# A minibinder against a DUF1643 domain-containing protein

## The starting interface

The starting design was a 63-residue minibinder that lay along an exposed strand of its target, a DUF1643 domain-containing protein from the Terrabacteria group.

Target sequence: MLRNEVLTIKVSVDTRLVENSSGAVIDGEYRYSLWRIWEHTLPKVTFIMLNPSTADHLTDDPTLRRCVQFAKDWGYGSLEVVNLFAYRATNPNKLREALDPIGKDNDHYILQAVANSEKVILAWGVNGKLFRRDQAVLQLLLHANSTAICTIERTQNGHPRHPLYIAANKVPQPFYE

Starting binder sequence: MTIIPTDADATPEEYQRIALEVLAAAARGEPVPFRPKSGDPDAPGVWRARVVDDNTVELKIRR

Co-folded model of the target and the binder:
Amino acid sequence: MLRNEVLTIKVSVDTRLVENSSGAVIDGEYRYSLWRIWEHTLPKVTFIMLNPSTADHLTDDPTLRRCVQFAKDWGYGSLEVVNLFAYRATNPNKLREALDPIGKDNDHYILQAVANSEKVILAWGVNGKLFRRDQAVLQLLLHANSTAICTIERTQNGHPRHPLYIAANKVPQPFYE
Amino acid sequence: MTIIPTDADATPEEYQRIALEVLAAAARGEPVPFRPKSGDPDAPGVWRARVVDDNTVELKIRR
């Protein structure tokens, strides 16, 4: 009954603009979730990407800056980033070598983010096929009856393209159909 | 002293609220106890907080 594991949540708030916040759920080398909130009266969008990069509860990296700009342009007030793999790796070879690249709580945070979002953007790129993780997560979303699954753009082979490689003026398209 | 209710399914918005309450209590020099919303002392939720700086809180959650 009692749980033996403890996760760390880092949360930053702007005390002058109390509706703005940023944060992340971290367990050692894993980042299960990261969020940015800038307008709480607007809906939330979730991005499902490959794995965490250098962004943390305060610091944006180029990918996150692109996702925030997309979300703002589309009329959202917040975003949450979850990943196929929660392991913080600097390159894809580190994911292949990791003992557990997914993380034991990762599916929970994917489902929570999706359940609280108006739209879900798949954006994990061609490496999402690693360990068939893309298929496992698509099944997870199907069983959760998510109906707002989108991508911005597909690669030539049909994978949901990573946000850094997409023109800023693109809009979400249904992933199925 | 304010007791902060928590649960296992806290969202980013709830973590924002909790962080604001923690920062306010710290500014008053007060402890920040937590209590599961269910009333079950063994239920998952936030069980500890640490103020990192004037704008940042670290929460420990039990799942």

All structures and binding outcomes were computational estimates, and none was measured.

The binder's fourth strand and preceding loop, from Asn55 to Ile61, paired through backbone hydrogen bonds with target Leu7, Ile9, Val11 and Val13. Its helix covered an adjoining, largely nonpolar surface that included target Trp35 and Ile37, and its terminal Arg63 reached target His108 and Tyr109. Each mutant was made from the best design so far, termed the baseline, and compared with it.

## The strands and their neighbouring helix

The first mutant changed tryptophan 47 to phenylalanine in the third strand, where the indole had no persistent target contact. Next to the baseline, it was predicted to bind better. Phe47 packed on target Val6, although binder Leu59 lost its packing on target Ile9. The smaller ring perhaps fitted more easily beside the valine. This mutant became the baseline.

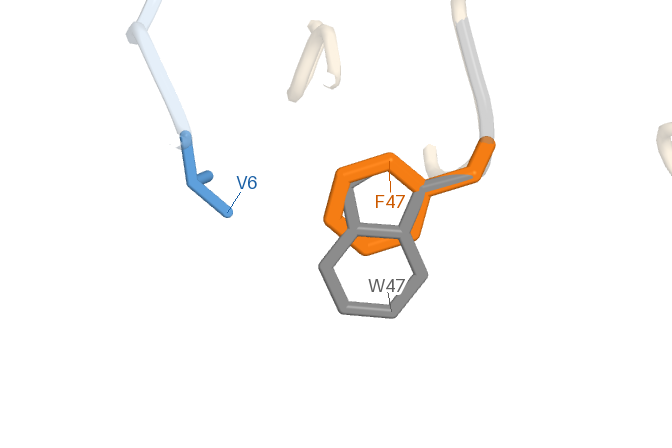
Tryptophan 47 to phenylalanine beside target Val6, with the old side chain gray, the new one orange and target residues blue. The close-ups each come from a single predicted structure, whose polar contacts are dashed; the text goes by what most predictions agree on, which may be fewer bonds.

Proline 12 to glutamate altered a helix residue resting on target Trp35. The replacement was expected to weaken the complex greatly, and no reliable pose emerged. A carboxylate was probably a poor substitute for a rigid, nonpolar ring against the indole.

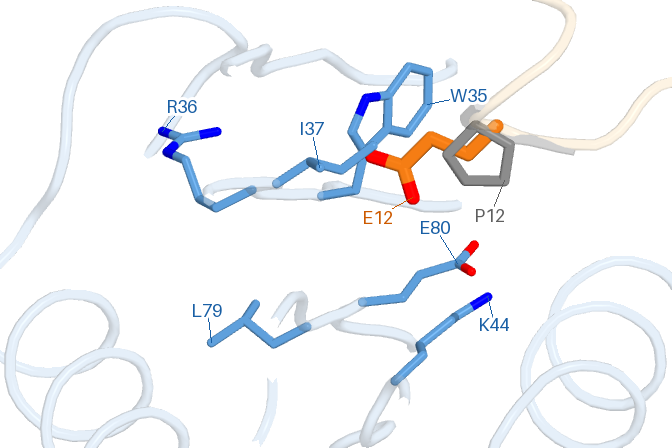
Proline 12 to glutamate, overlaid on the baseline pose near target Trp35, Ile37 and Glu80.

Arginine 62 to lysine concerned a fourth-strand residue packed on target Asn4. The prediction was sharply reduced binding. Lys62 only grazed target Glu5 and Val6, and binder Gln16 lost a hydrogen bond to target His40. These small shifts did not readily explain so large an effect.

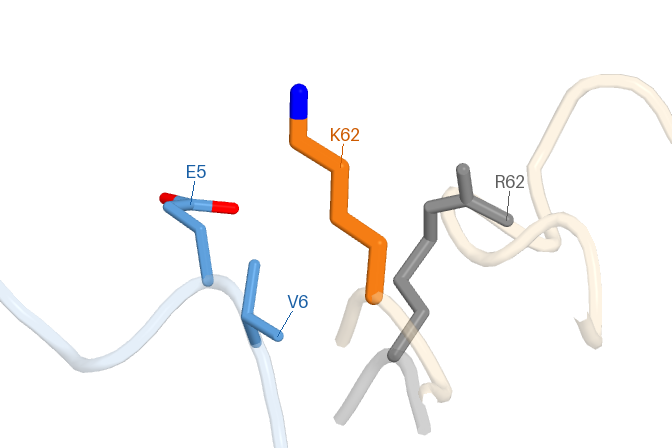
Arginine 62 to lysine near target Glu5 and Val6, with the old binder overlaid on the new pose.

One mutant combined alanine 19 to phenylalanine, leucine 59 to tyrosine and arginine 62 to histidine. The original residues, respectively, packed on target Val11, paired with target Ile9 and touched target Asn4. With these replacements, the modelled complex was far less stable and had no dependable pose. The larger rings at 19 and 59 may have crowded the interface, but no single cause was isolated.

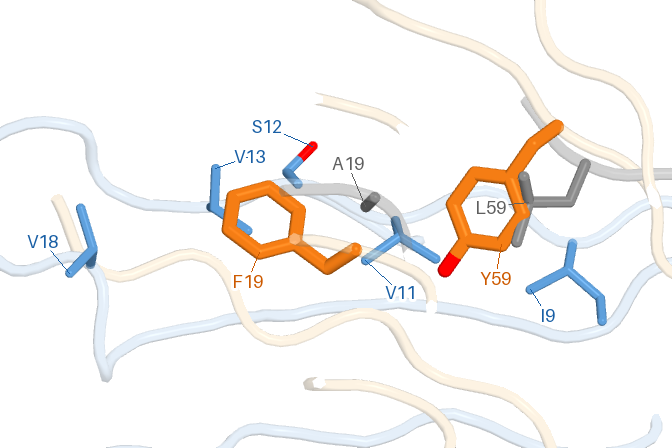
Alanine 19 to phenylalanine and leucine 59 to tyrosine, overlaid on the baseline pose near target Ile9 and Val11.

Valine 57 to asparagine affected the strand residue whose backbone paired with target Val11. Predicted association was strongly disfavored, with no trustworthy pose. Asparagine is polar and less suited to strands than valine, so it may have undermined the pairing.

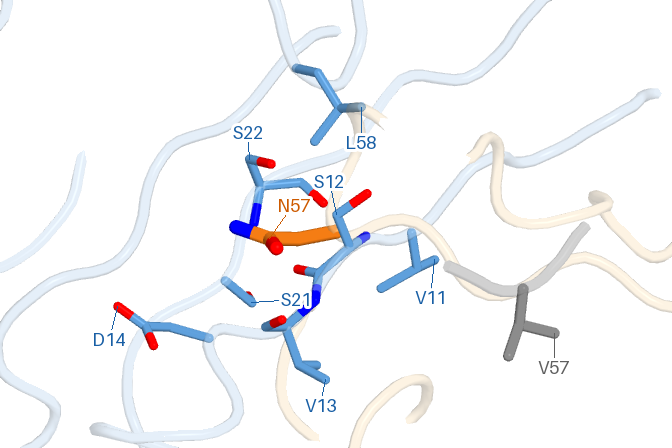
Valine 57 to asparagine, overlaid on the baseline pose near target Val11, Ser12 and Val13.

## The helix and the loop before it

Glutamate 13 to phenylalanine replaced a helix residue lying against target Ile37. The mutant was predicted to bind about as well as the baseline. Phe13 packed on target His40 instead, and the backbone of binder Ala10 regained a starting hydrogen bond to target Gln112. One peripheral contact had apparently been traded for another, and the replacement was not retained.

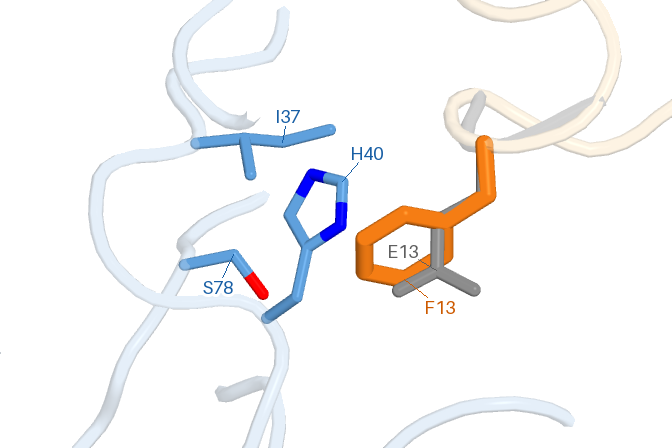
Glutamate 13 to phenylalanine near target Ile37 and His40.

Aspartate 9 to leucine, leucine 23 to valine and aspartate 42 to valine were introduced together. Asp9 brushed target His108 and Gln112, helical Leu23 brushed target Val13, and Asp42 made no lasting contact. The set was expected to weaken the complex severely and yielded no credible pose. Such sparse contacts offered little explanation, although losing two loop aspartates might have disturbed the binder's own shape.

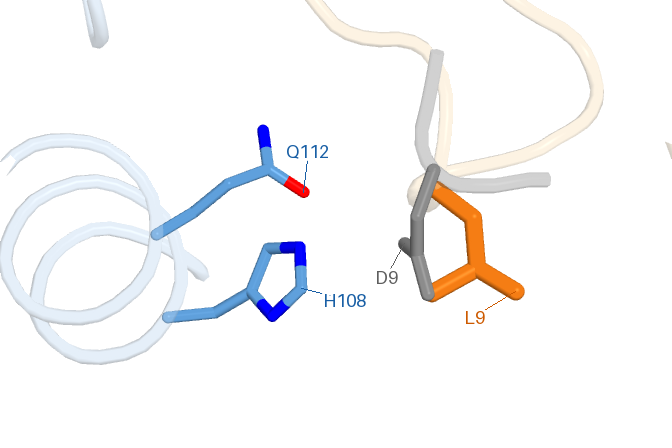
Aspartate 9 to leucine near target His108 and Gln112.

Another mutant joined aspartate 9 to asparagine, threonine 11 to isoleucine and glutamine 16 to isoleucine. Asp9 lay lightly against target His108 and Gln112, and Thr11 against target Asn116. Gln16 packed on target Ser21 and hydrogen-bonded to target His40 and the Val18 and Glu19 backbone. The calculation indicated greatly reduced binding, without a settled pose. Isoleucine could not supply the glutamine's side-chain hydrogen bonds, a plausible but unisolated cause.

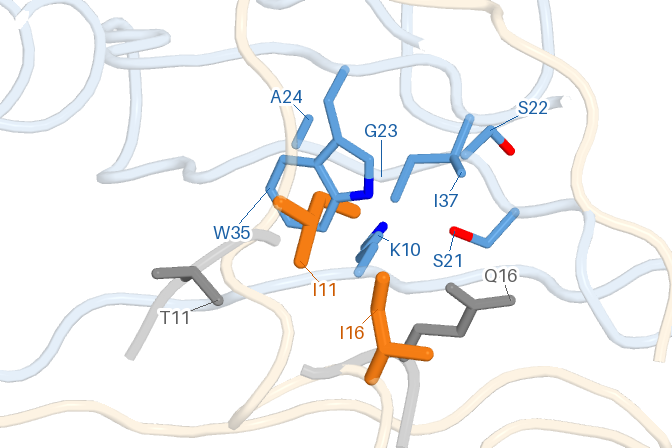
Threonine 11 to isoleucine and glutamine 16 to isoleucine, overlaid on the baseline pose near target Ser21, Trp35 and Ile37.

Tyrosine 15 to glutamate exchanged a helix ring packed on target Ile9 and Trp35. Given this replacement, the complex was computed to be much less stable, and the binder could not be placed reliably. Burying a charge against these nonpolar residues was probably costly.

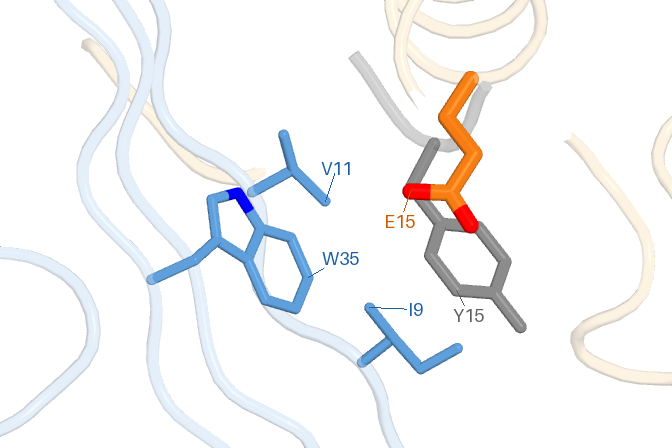
Tyrosine 15 to glutamate, overlaid on the baseline pose near target Ile9, Val11 and Trp35.

## The paired strand, helix face and C-terminus

Threonine 56 to isoleucine altered the strand residue hydrogen-bonded to target Ser12. Association was predicted to be heavily disfavored. Ile56 packed on target Ser12, His57 and Leu58, while binder Gln16 lost its bond to target His40 and binder Ile61 its packing on target Leu7. Added nonpolar contact apparently could not compensate for the missing hydroxyl.

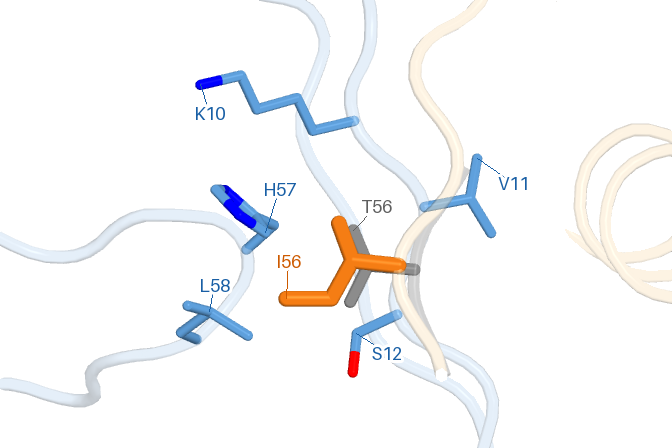
Threonine 56 to isoleucine near target Ser12, His57 and Leu58.

Tyrosine 15 to histidine was combined with proline 33 to glycine and alanine 49 to lysine, in the second and third strands. Of the three, only Tyr15 had steady target contacts, with Ile9 and Trp35. Against the baseline, the mutant was predicted to bind better. His15 kept both contacts, suggesting that a smaller ring could serve where glutamate had not. Gly33 and Lys49 made no sustained contact.

Elsewhere, the binder's Asp9 and Ala10 backbone gained hydrogen bonds to target Gln112, and its Pro12 reached target Glu80. Binder Gln16 and Glu58 lost contact with target His40 and Thr8, respectively. Credit could not be apportioned, and all three replacements entered the baseline.

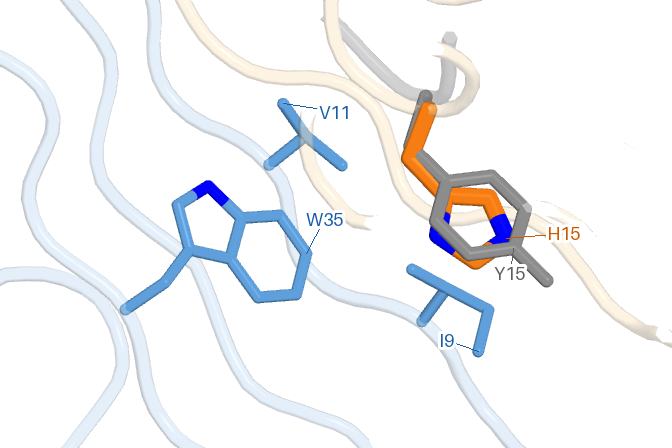
Tyrosine 15 to histidine near target Ile9, Val11 and Trp35.

Arginine 63 to asparagine shortened the terminal residue, which now packed on target Leu7, His108 and Tyr109, hydrogen-bonded to that histidine and formed a salt bridge with target Asp105. This was expected to weaken the complex markedly, and no convincing pose was found. Asparagine presumably lacked both the reach and the charge required.

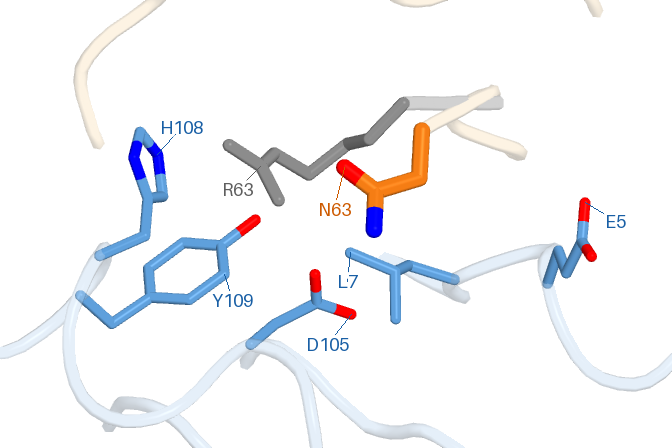
Arginine 63 to asparagine, overlaid on the baseline pose near target Leu7, Asp105, His108 and Tyr109.

Leucine 20 to tryptophan enlarged a helix residue packed on target Val13. The forecast was a steep reduction in binding. Trp20 touched target Val13, Asp14, Thr15 and Val18, and binder Glu58 regained target Thr8. However, binder Asp9, Pro12 and Glu13 lost their contacts with target Gln112, Glu80 and Ile37, respectively. The bulky indole may have levered the start of the helix away.

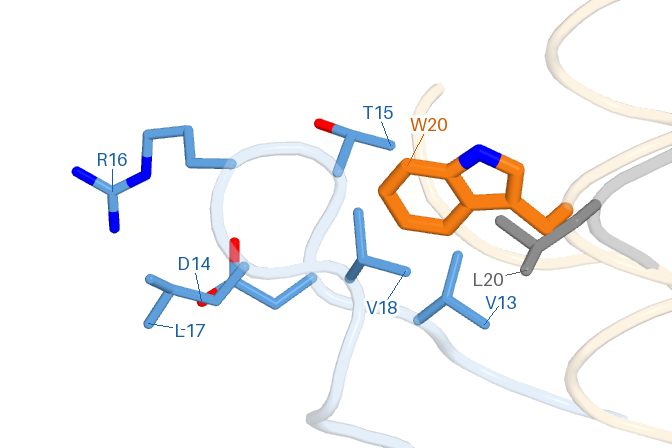
Leucine 20 to tryptophan beside target Val13 through Val18.

Glutamate 58 to proline fell within the paired strand, at a residue lying against target Lys10. With proline present, the predicted complex was far less stable and its pose uncertain. Proline lacks an amide hydrogen and restricts the backbone, so it probably distorted the strand.

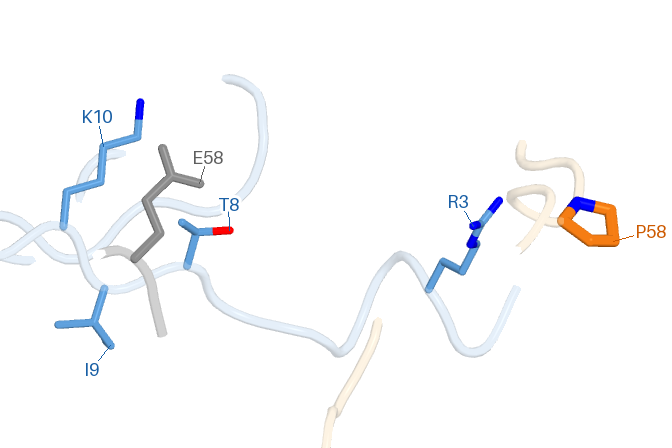
Glutamate 58 to proline, overlaid on the baseline pose near target Thr8, Ile9 and Lys10.

Glutamate 13 to glutamine neutralized the helix residue touching target Ile37. Computed association was on par with the baseline. Gln13 preserved the contact, which suggested, as phenylalanine had, that the charge was dispensable. The baseline kept its glutamate.

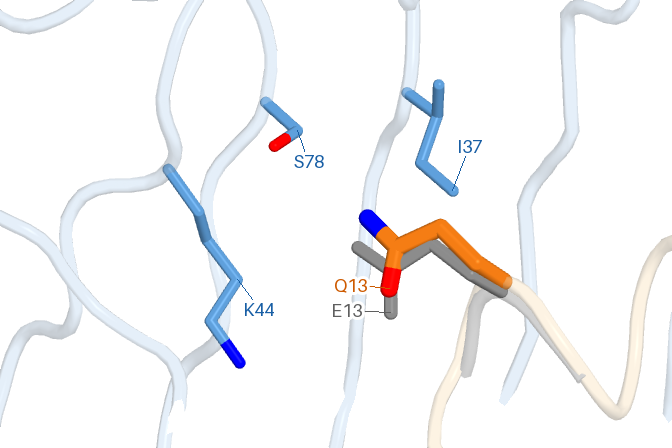
Glutamate 13 to glutamine near target Ile37, Lys44 and Ser78.

## The flanking loops and adjoining positions

Aspartate 9 to asparagine, alanine 10 to leucine and proline 12 to alanine were made together. The first two positions bonded through their backbone to target Gln112, and Pro12 packed on target Trp35 and Glu80. The mutant was predicted to bind far worse than the baseline and lacked a reliable pose. Losing proline may again have mattered, although the loop replacements could also have contributed.

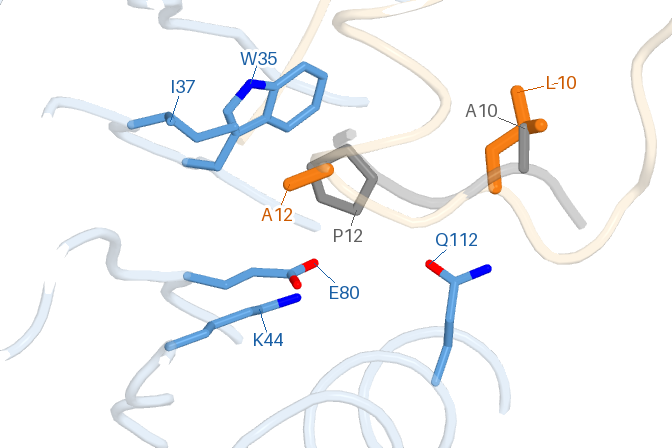
Alanine 10 to leucine and proline 12 to alanine, overlaid on the baseline pose near target Trp35, Glu80 and Gln112.

Proline 12 to glutamate was paired with both glutamine 16 to glutamate and asparagine 55 to aspartate. Pro12 touched target Trp35 and Glu80, Gln16 engaged target Glu19 and Ser21, and Asn55 bonded to the backbone of target Val13. A greatly weakened complex was expected, with no clear pose. Glu12 alone had been damaging earlier, and the new carboxylates may have been repelled by target Glu80, Glu19 and Asp14.

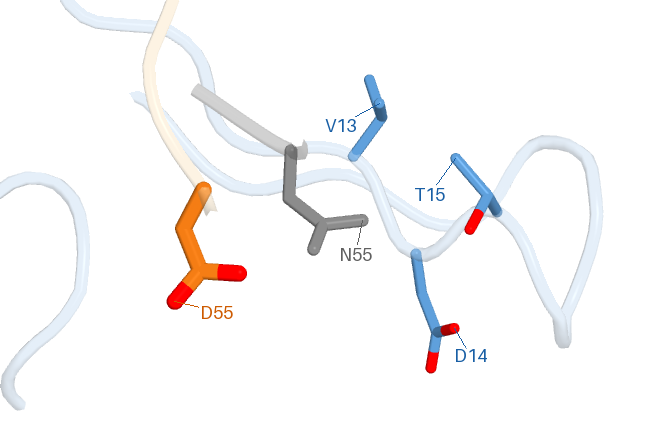
Asparagine 55 to aspartate, overlaid on the baseline pose near target Val13, Asp14 and Thr15.

Leucine 59 to arginine changed a strand residue that paired with target Ile9 and was once more packed on it. The prediction was drastically reduced binding, and the pose was unresolved. A long, charged side chain probably suited neither this nonpolar contact nor the binder's own packing.

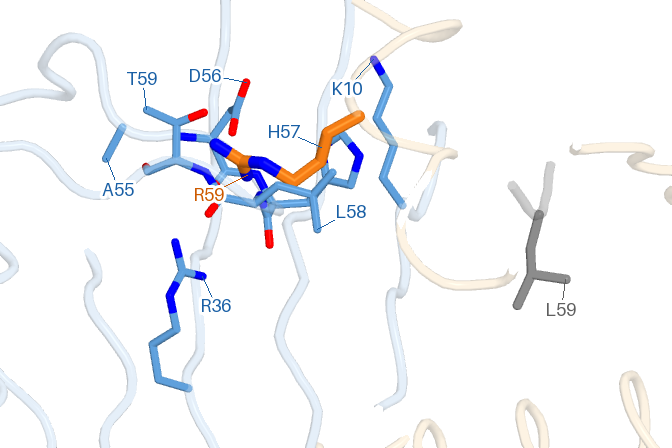
Leucine 59 to arginine, overlaid on the baseline pose near target Lys10, Asp56 and His57.

Aspartate 54 to tryptophan accompanied asparagine 55 to glutamine and arginine 62 to leucine. Asp54 skimmed target Thr15, Asn55 bonded to target Val13, and Arg62 now only grazed target Glu5 and Val6. Carrying all three, the binder formed a much less stable modelled complex, with no dependable pose. Glutamine's extra length may have spoiled the side-chain bond to target Val13, but the effects were inseparable.

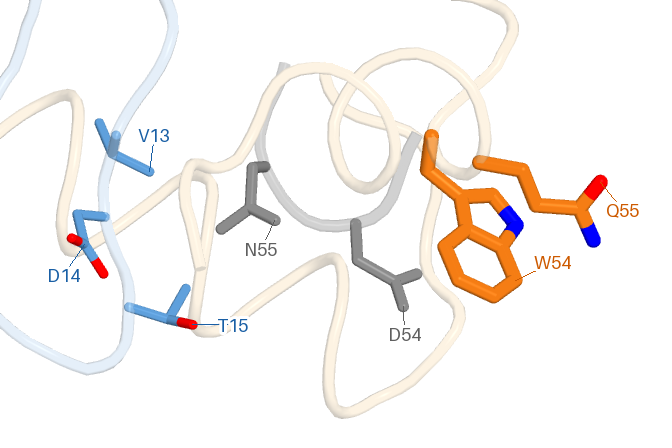
Aspartate 54 to tryptophan and asparagine 55 to glutamine, overlaid on the baseline pose near target Val13, Asp14 and Thr15.

## The resulting interface

The best design carried tyrosine 15 to histidine, proline 33 to glycine, tryptophan 47 to phenylalanine and alanine 49 to lysine. It was predicted to bind far better than the starting design, with a confidently modelled interface.

Final binder sequence: MTIIPTDADATPEEHQRIALEVLAAAARGEPVGFRPKSGDPDAPGVFRKRVVDDNTVELKIRR

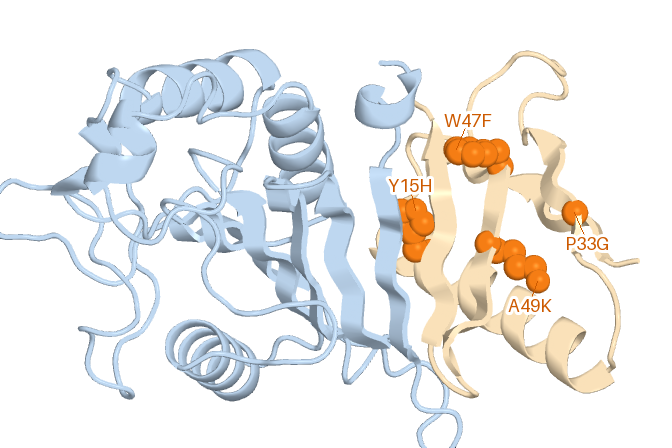
The final complex, with the target pale blue, the binder pale orange and side chains differing from the start as orange spheres.

The predictions favored a regular binder strand paired along target Leu7 to Val13, with a hydroxyl at binder position 56 for target Ser12 and aliphatic residues at 57 and 59. On the helix, they favored Pro12 and a ring at 15 against target Trp35, and leucine over tryptophan at 20. Phenylalanine at 47 suited target Val6, and Arg63 supplied length and charge for target Asp105, His108 and Tyr109. Arg62 was best retained despite its scant contacts. Support for small Ala19 and the hydrogen-bonding amides of Gln16 and Asn55 came only from combined mutants, whereas position 13 tolerated both replacements tried.

The predictions disfavored charges on the nonpolar contact surface, proline or asparagine within the paired strand, and added bulk that gained local contacts at the expense of the rest of the interface.